# Mutating a minibinder against a DUF1854 protein

The binder covered a surface of strands, loops and the amino-terminal tail of its target, a DUF1854 domain-containing protein from an Armatimonadota bacterium. All structures and binding effects described here were computed, and experiments would be needed to confirm them.

Target sequence: MSETTPVIETDSDLILLTPASARLFRSAPESATVRLTVENDPSLSPDRSYRQVRIARAFPFANPDKYIGLRDGADKDIGTFVTLDGIDKESRQIITEELERRYFLPVWKRTVRILDKYGIVEWEMETDRGIRTYLLRNIKDSVQHLSFNRVLVTDPDGNRFEIADTSILDPRSYDVMAKAL

Starting binder, 94 residues: MRRRRVFENRESDELLEKFVKQLEKIKDPEERSKAIRKYAKEILQAQIELEMKWARSAGLSKDFSESQKSPIEAAFEEVIAALEEHLRRRRRRR

The predicted pose of the binder on its target:
Amino acid sequence: MSETTPVIETDSDLILLTPASARLFRSAPESATVRLTVENDPSLSPDRSYRQVRIARAFPFANPDKYIGLRDGADKDIGTFVTLDGIDKESRQIITEELERRYFLPVWKRTVRILDKYGIVEWEMETDRGIRTYLLRNIKDSVQHLSFNRVLVTDPDGNRFEIADTSILDPRSYDVMAKAL
Amino acid sequence: MRRRRVFENRESDELLEKFVKQLEKIKDPEERSKAIRKYAKEILQAQIELEMKWARSAGLSKDFSESQKSPIEAAFEEVIAALEEHLRRRRRRR
């Protein structure tokens, strides 16, 4: 029996942002910086504005469409959208763009080429998002199992791909994955 | 949303099913309420550990560990609701 199971505190200050009270925008059309104003939100008083906001999923693989967390430029918690229902169109587009950038996930279809360069595996593959090349160093640290035969692979730079069914891997690809499977 | 699942993975589903069966055996309403909250915490903790593993491999562990206060509390309440819904559904199907 494990006596070190972590305990989650559930009596903290809960900040649930009201989507209709929030507006996200970029300073200019090509600006990477996302800004936020919140007005008349019962969960966040007084009205506030943030010059920089980072957007992330709380549960990226288990519940990617809910619990959207926002942090300010100092990486402090602003609050959470449980869903985006009621948010304006422009804010939703910006949130979608930021989440797509952060969680871009091509799905492996077939392997084009594998090249081992001094312990770094260069893996070129056809995906549902086109041809992609990934550099992997330690496969065991790169793989997360999502469900039976379904895996998520993350390279050292944070680029990711999914193998929807490891049982259909060609032998060469299986050899790359073997220690993690 | 009135989903049976808060988290979309096999481990979460298995824990939820296991705990609903255990909750059916508890007759005292106060003891059942305490057990629901305990089990919800266990389900949530197991999910957080899984997400942390993924987040570390993707370079996102800072976001998860520093800014999860509001998302964690919101998720906890929804897991409680899921356990209550599943327990109610099993009693109704008798």

The binder met the target through an early loop and its second and third helices. Every mutation was made in the binder, and each trial was built on and compared with the current lead, initially the starting design.

## 1. F7L and A75L

The pair F7L and A75L was predicted to be deleterious. Loop residue F7 had rested against target F59, and A75, in helix 3, against target F59 and Y67. The variant had no reliable docked position. A lost aromatic contact or crowding by the larger residue at 75 could have been responsible, and neither mutation was kept.

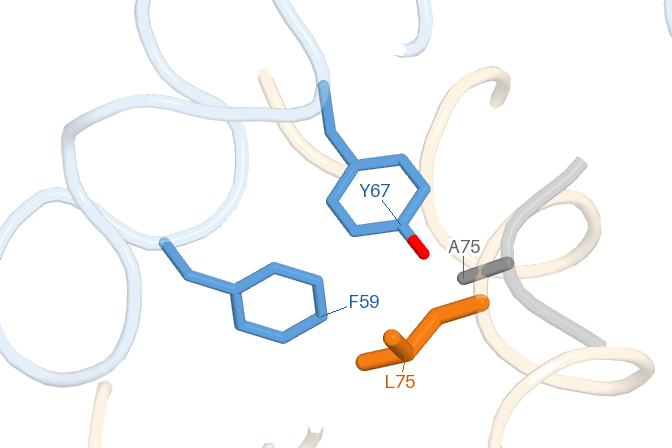
A75L beside target F59 and Y67, with the old side chain in gray, the new one in orange and target residues in blue. Dashes in these pictures mark polar contacts in a single prediction; the text goes by what most predictions agree on, which may be fewer bonds.

## 2. S67Y and A75V

With S67Y and A75V, both in helix 3, the modelled interaction got stronger. Serine 67 had touched only target R71, whereas tyrosine hydrogen-bonded to target R54 and packed against R54, A56, R71 and R102. An aromatic ring can lie along arginine side chains, which may have suited this patch. Valine 75 retained alanine's contacts, and binder Q45 and Q68 gained contacts with target P6. The pair became the current lead, although the contribution of each was unresolved.

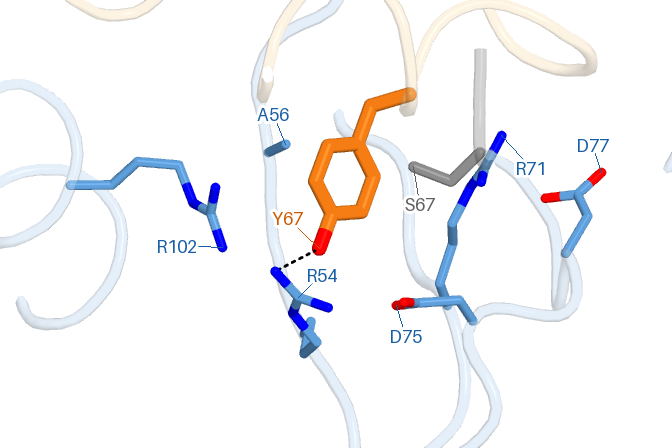
S67Y among target R54, A56, R71 and R102.

## 3. S70M

S70M alone was strongly disfavored by the calculation. The helix 3 serine had hydrogen-bonded to target D77 and T80, and with methionine the binder could not be placed with confidence. This version of the interface may have depended on those bonds, which methionine's side chain could not replace. The lead was unchanged.

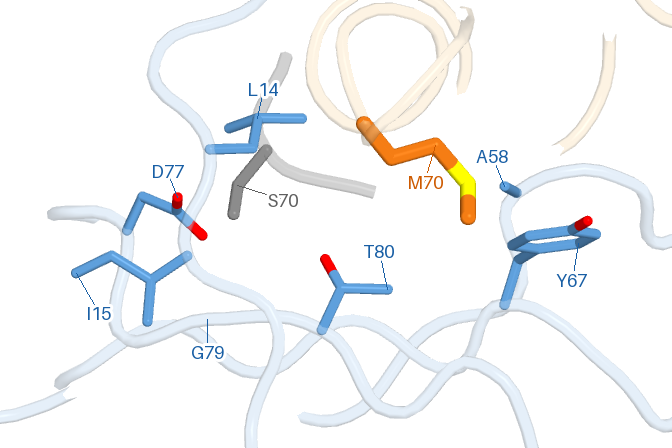
S70M near target L14, D77, G79 and T80.

## 4. E66K and F76L

E66K together with F76L was predicted to be beneficial. Position 66, in helix 3, kept its backbone hydrogen bond to target R71, while the lysine added packing against R71 and D75 and a salt bridge with D75. That charge pairing plausibly offset the nearby positive charge of R71. Binder F76 had touched target T10, but leucine found no lasting partner. Elsewhere, binder E8 and Q47 engaged target A62, and some contacts with the target's tail were lost. Both mutations were carried forward.

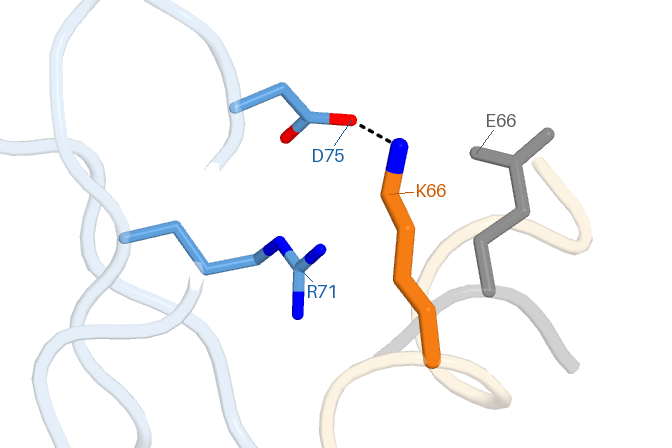
E66K beside target R71 and D75.

## 5. Q45R and E78Q

The modelled interaction got much weaker with Q45R and E78Q. Q45, in helix 2, had only grazed the target's tail from T5 to I8. E78, in helix 3, had formed a salt bridge with target K66 and a hydrogen bond to target Y67. No dependable binding mode emerged. Removing the charge opposite K66 was a plausible cause, but the arginine could also have contributed, and both were discarded.

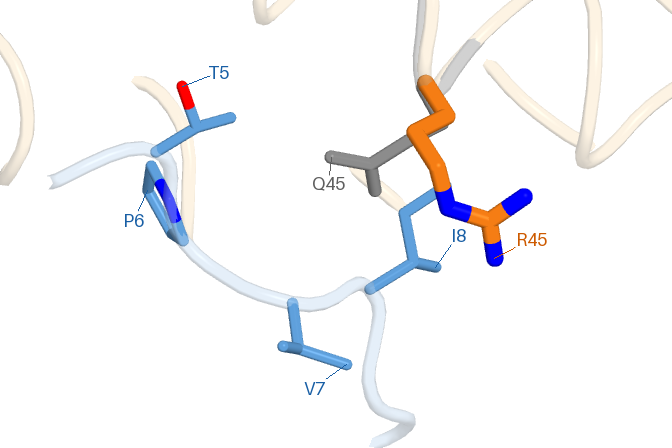
Q45R near target T5 to I8, with the variant laid onto the earlier design's pose.

## 6. K66R and S70G

The calculation disfavored K66R combined with S70G. Arginine preserved the salt bridge with target D75, but lost lysine's packing and lay near the like-charged target R54. Glycine gave up serine's hydrogen bonds to target D77 and the I15 backbone, leaving little contact. Glycine also tends to destabilize helices, so either change might have explained the result. The current lead stood.

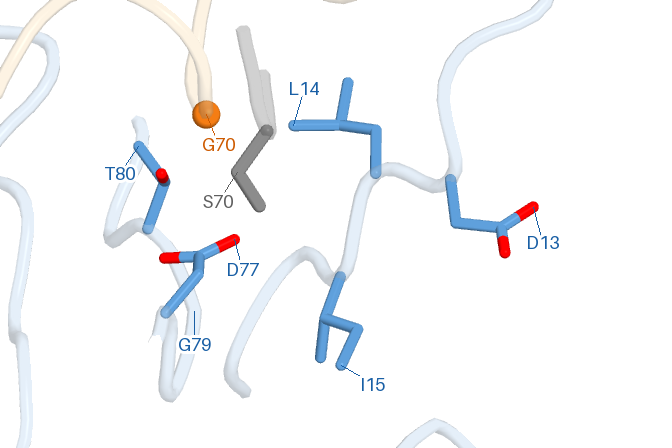
S70G near target L14, I15, D77 and T80.

## 7. E51P and D63N

E51P with D63N was predicted to be highly deleterious. E51, in helix 2, had packed against target F59 and F61 and hydrogen-bonded to the backbone of F61 and A62. D63, in helix 3, had formed a salt bridge with target R102. The variant lacked a credible docked arrangement and was dropped. Proline could have distorted the helix as well as removing the hydrogen bonds, while asparagine lacked the charge to pair with arginine.

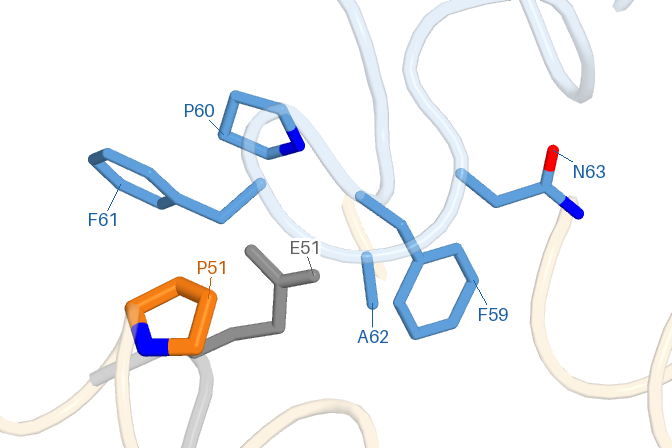
E51P at target F59 to N63, with the variant laid onto the earlier design's pose.

## 8. Q68V

The single mutation Q68V made the modelled interaction stronger. The helix 3 glutamine had packed against target A58 and F59 and hydrogen-bonded to the A58 backbone. Valine lost that bond but sat against target P6 and F59, suggesting that a compact nonpolar group suited the space between these rings. Binder F64 also gained contact with target A58, and S70 a hydrogen bond to target T80. This variant became the current lead.

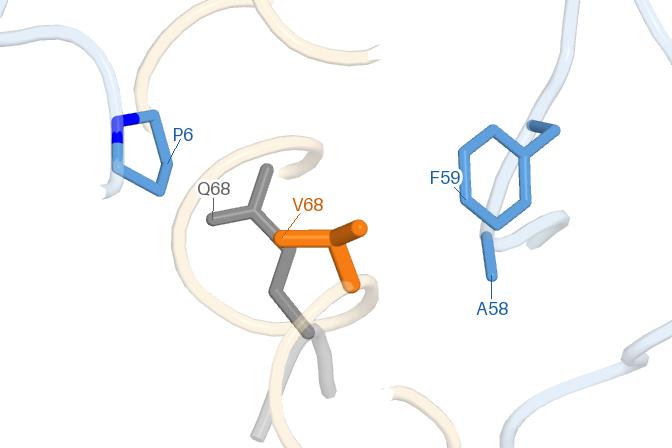
Q68V among target P6, A58 and F59.

## 9. N9D, Q45L and S70A

The combination of N9D, Q45L and S70A was heavily disfavored by the calculation. Loop position 9 went from brushing target A62 to packing against F61. In the current lead, Q45 had hydrogen-bonded to the backbone of target P6 and I8, and S70 to target D77 and T80. Leucine and alanine lost those bonds and made only marginal contact. New contacts with target Q144, S147 and F148 apparently did not compensate, and none of the mutations was retained.

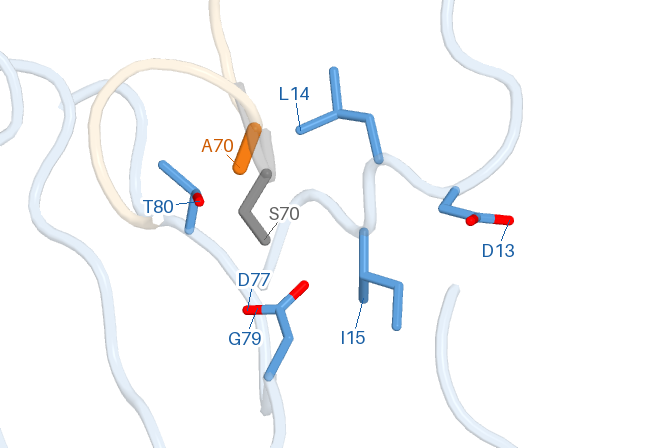
S70A near target L14, D77 and T80.

## 10. V6I and E51Q

V6I with E51Q was predicted to be roughly neutral. Loop position 6 lost its backbone hydrogen bond to target N63. Glutamine 51 kept the packing against target F59, F61 and A62 and the bond to the F61 backbone, though not the bond to A62. Binder S70 lost its hydrogen bonds, while A74 and E78 gained packing against target Y67. The result suggested that a negative charge at 51 was not essential. The lead was not replaced.

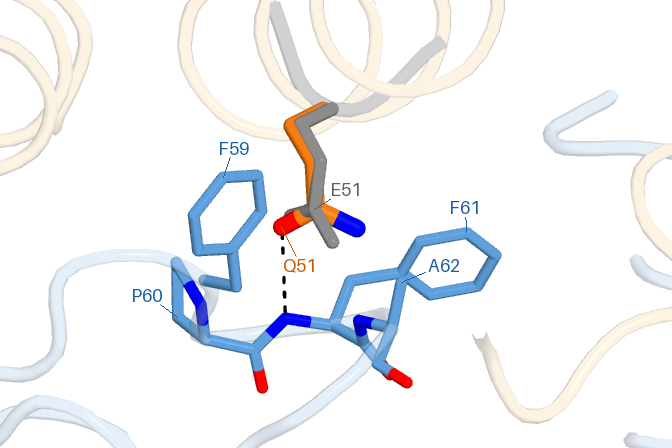
E51Q at target F59 to A62, with the old binder laid onto the new pose.

## 11. M52R and Y67L

M52R and Y67L together left the modelled interaction far weaker. M52, in helix 2, had lain against target E3 and T5, and binder Y67 against target A56, G69, L70 and R71. The variant's position on the target was uncertain. Arginine might have paired with E3, but any such gain was evidently insufficient in a design that had also lost the tyrosine ring. Both mutations were rejected.

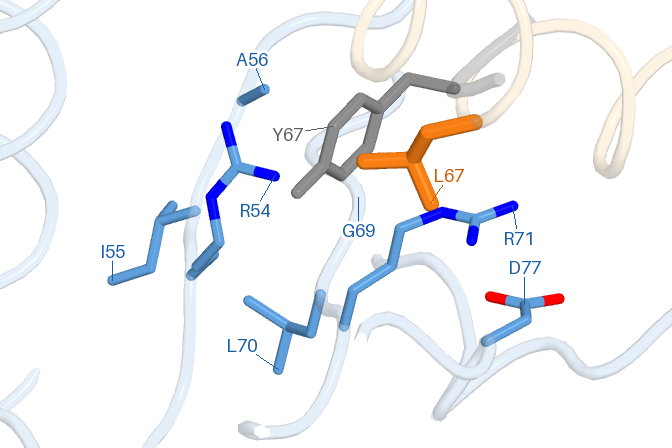
Y67L near target A56, G69, L70 and R71, with the variant laid onto the earlier design's pose.

## 12. Q45E

On its own, Q45E was predicted to be deleterious. Glutamate still packed against target I8 but lost the hydrogen bonds to the P6 and I8 backbone. Glutamine's amide can donate hydrogen bonds to backbone carbonyls and a charged carboxylate cannot, which probably mattered here. The tail's acidic residues may also have repelled the new charge. Q45 was kept.

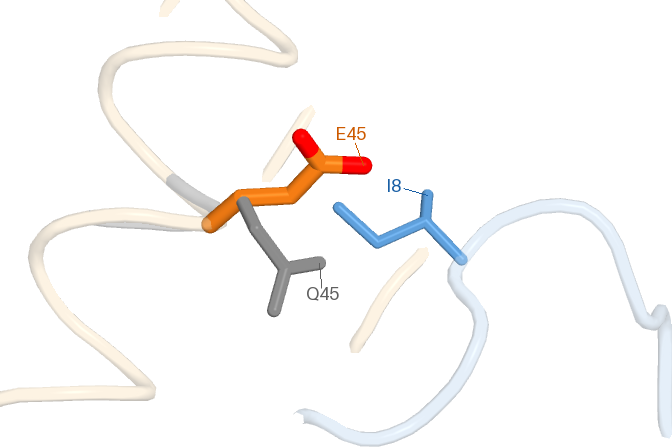
Q45E beside target I8, with the old binder laid onto the new pose.

## 13. E8W and E51V

The calculation strongly disfavored E8W paired with E51V. Binder E8 had formed a backbone-to-backbone hydrogen bond with target A62, and E51 had bonded to the same target loop. No convincing complex was obtained. Valine could not supply side-chain hydrogen bonds, and the bulky tryptophan may have displaced the binder's loop. The current lead remained.

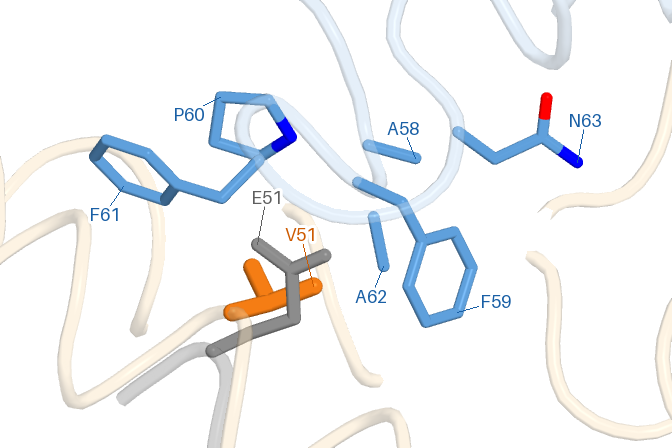
E51V at target A58 to N63, with the variant laid onto the earlier design's pose.

## 14. Y67L

Y67L by itself was predicted to be severely deleterious. The tyrosine's packing against target A56, G69, L70 and R71 gave way to a complex with no well-defined orientation. This change was therefore enough to account for trial 11, leaving the effect of M52R unknown. The strand surface appeared to need the ring's reach and flat shape, beyond simple hydrophobicity. Tyrosine was retained.

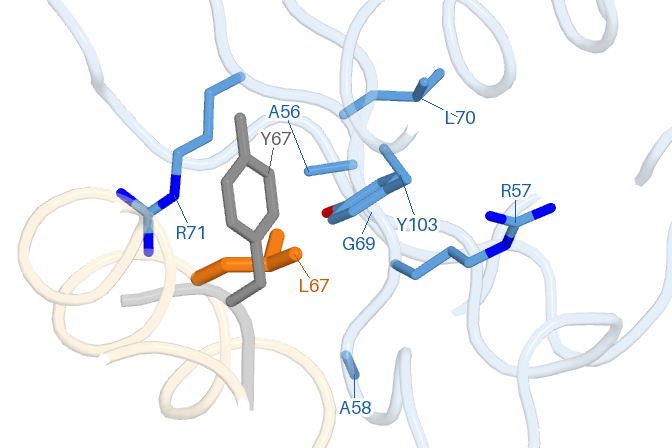
Y67L among target A56, G69, L70 and R71.

## 15. E51V and V75L

With E51V and V75L, the modelled interaction got substantially weaker. E51 had gripped the target loop from F59 to A62, and V75 had fitted against target F59 and Y67. The variant did not dock reliably and was set aside. Valine at 51 and leucine at 75 had each appeared in an earlier disfavored pair, so lost hydrogen bonding and crowding both remained plausible, with neither isolated.

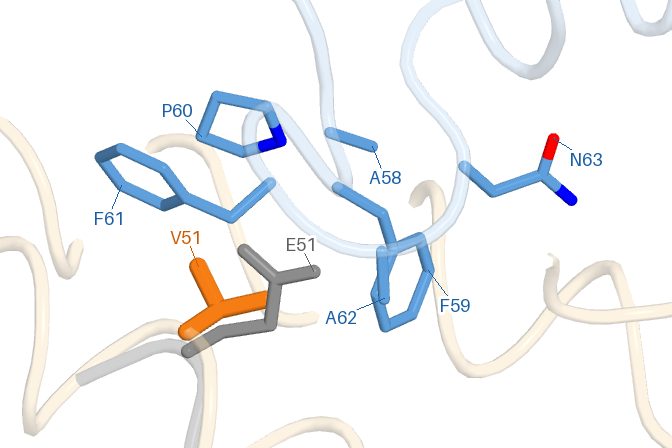
E51V beside target F59, F61 and A62, with the variant laid onto the earlier design's pose.

## 16. L16M, E51D and S70M

L16M, E51D and S70M were jointly favored by the calculation. Position 16, in helix 1, had no stable target contact before or after. Aspartate 51 kept the hydrogen bonds to the target F61 and A62 backbone and added packing against P60. Methionine 70 exchanged serine's hydrogen bonds for packing against target G69, R71, D77 and G79. Binder W54 gained contacts with target P60 and Y103, and A74 with target L14.

The contacts did not explain why S70M was accommodated here but not in trial 3. The shorter residue at 51 or the intervening mutations may have altered how the helices sat. All three mutations were kept.

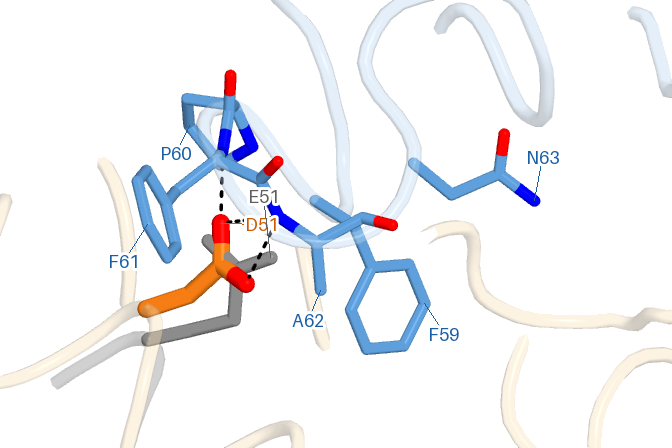
E51D at target F59 to N63.

## The final design and what the target favored

The design from trial 16 was the best overall, with a confidently modelled interface and a predicted interaction far stronger than at the start. It carried L16M, E51D, E66K, S67Y, Q68V, S70M, A75V and F76L.

Final binder: MRRRRVFENRESDELMEKFVKQLEKIKDPEERSKAIRKYAKEILQAQIELDMKWARSAGLSKDFSKYVKMPIEAVLEEVIAALEEHLRRRRRRR

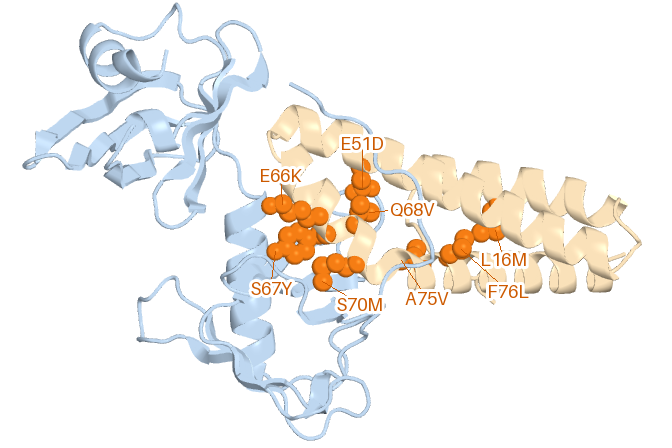
The final complex, with the target in pale blue, the binder in pale orange and side chains that differ from the start as orange spheres.

The predictions favored nonpolar packing around target F59, supplied by binder F7, L44, V68 and V75, and an aromatic ring at binder 67 against target A56, G69 and R71. Exposed target backbone suited polar partners: glutamine at binder 45 for the tail, and aspartate, glutamate or glutamine at 51 for the loop around F61. Favored designs also paired binder D63, K66 and E78 with target R102, D75 and K66, respectively, although these salt bridges were never tested singly. Position 70 took a hydrogen-bonding serine or, in the final setting only, a packing methionine.

The clearest substitutions to avoid were leucine at binder 67 and glutamate at 45, each disfavored alone. On evidence from combinations only, the predictions also argued against proline or valine at 51, leucine at 75, arginine or leucine at 45, and glycine or alanine at 70.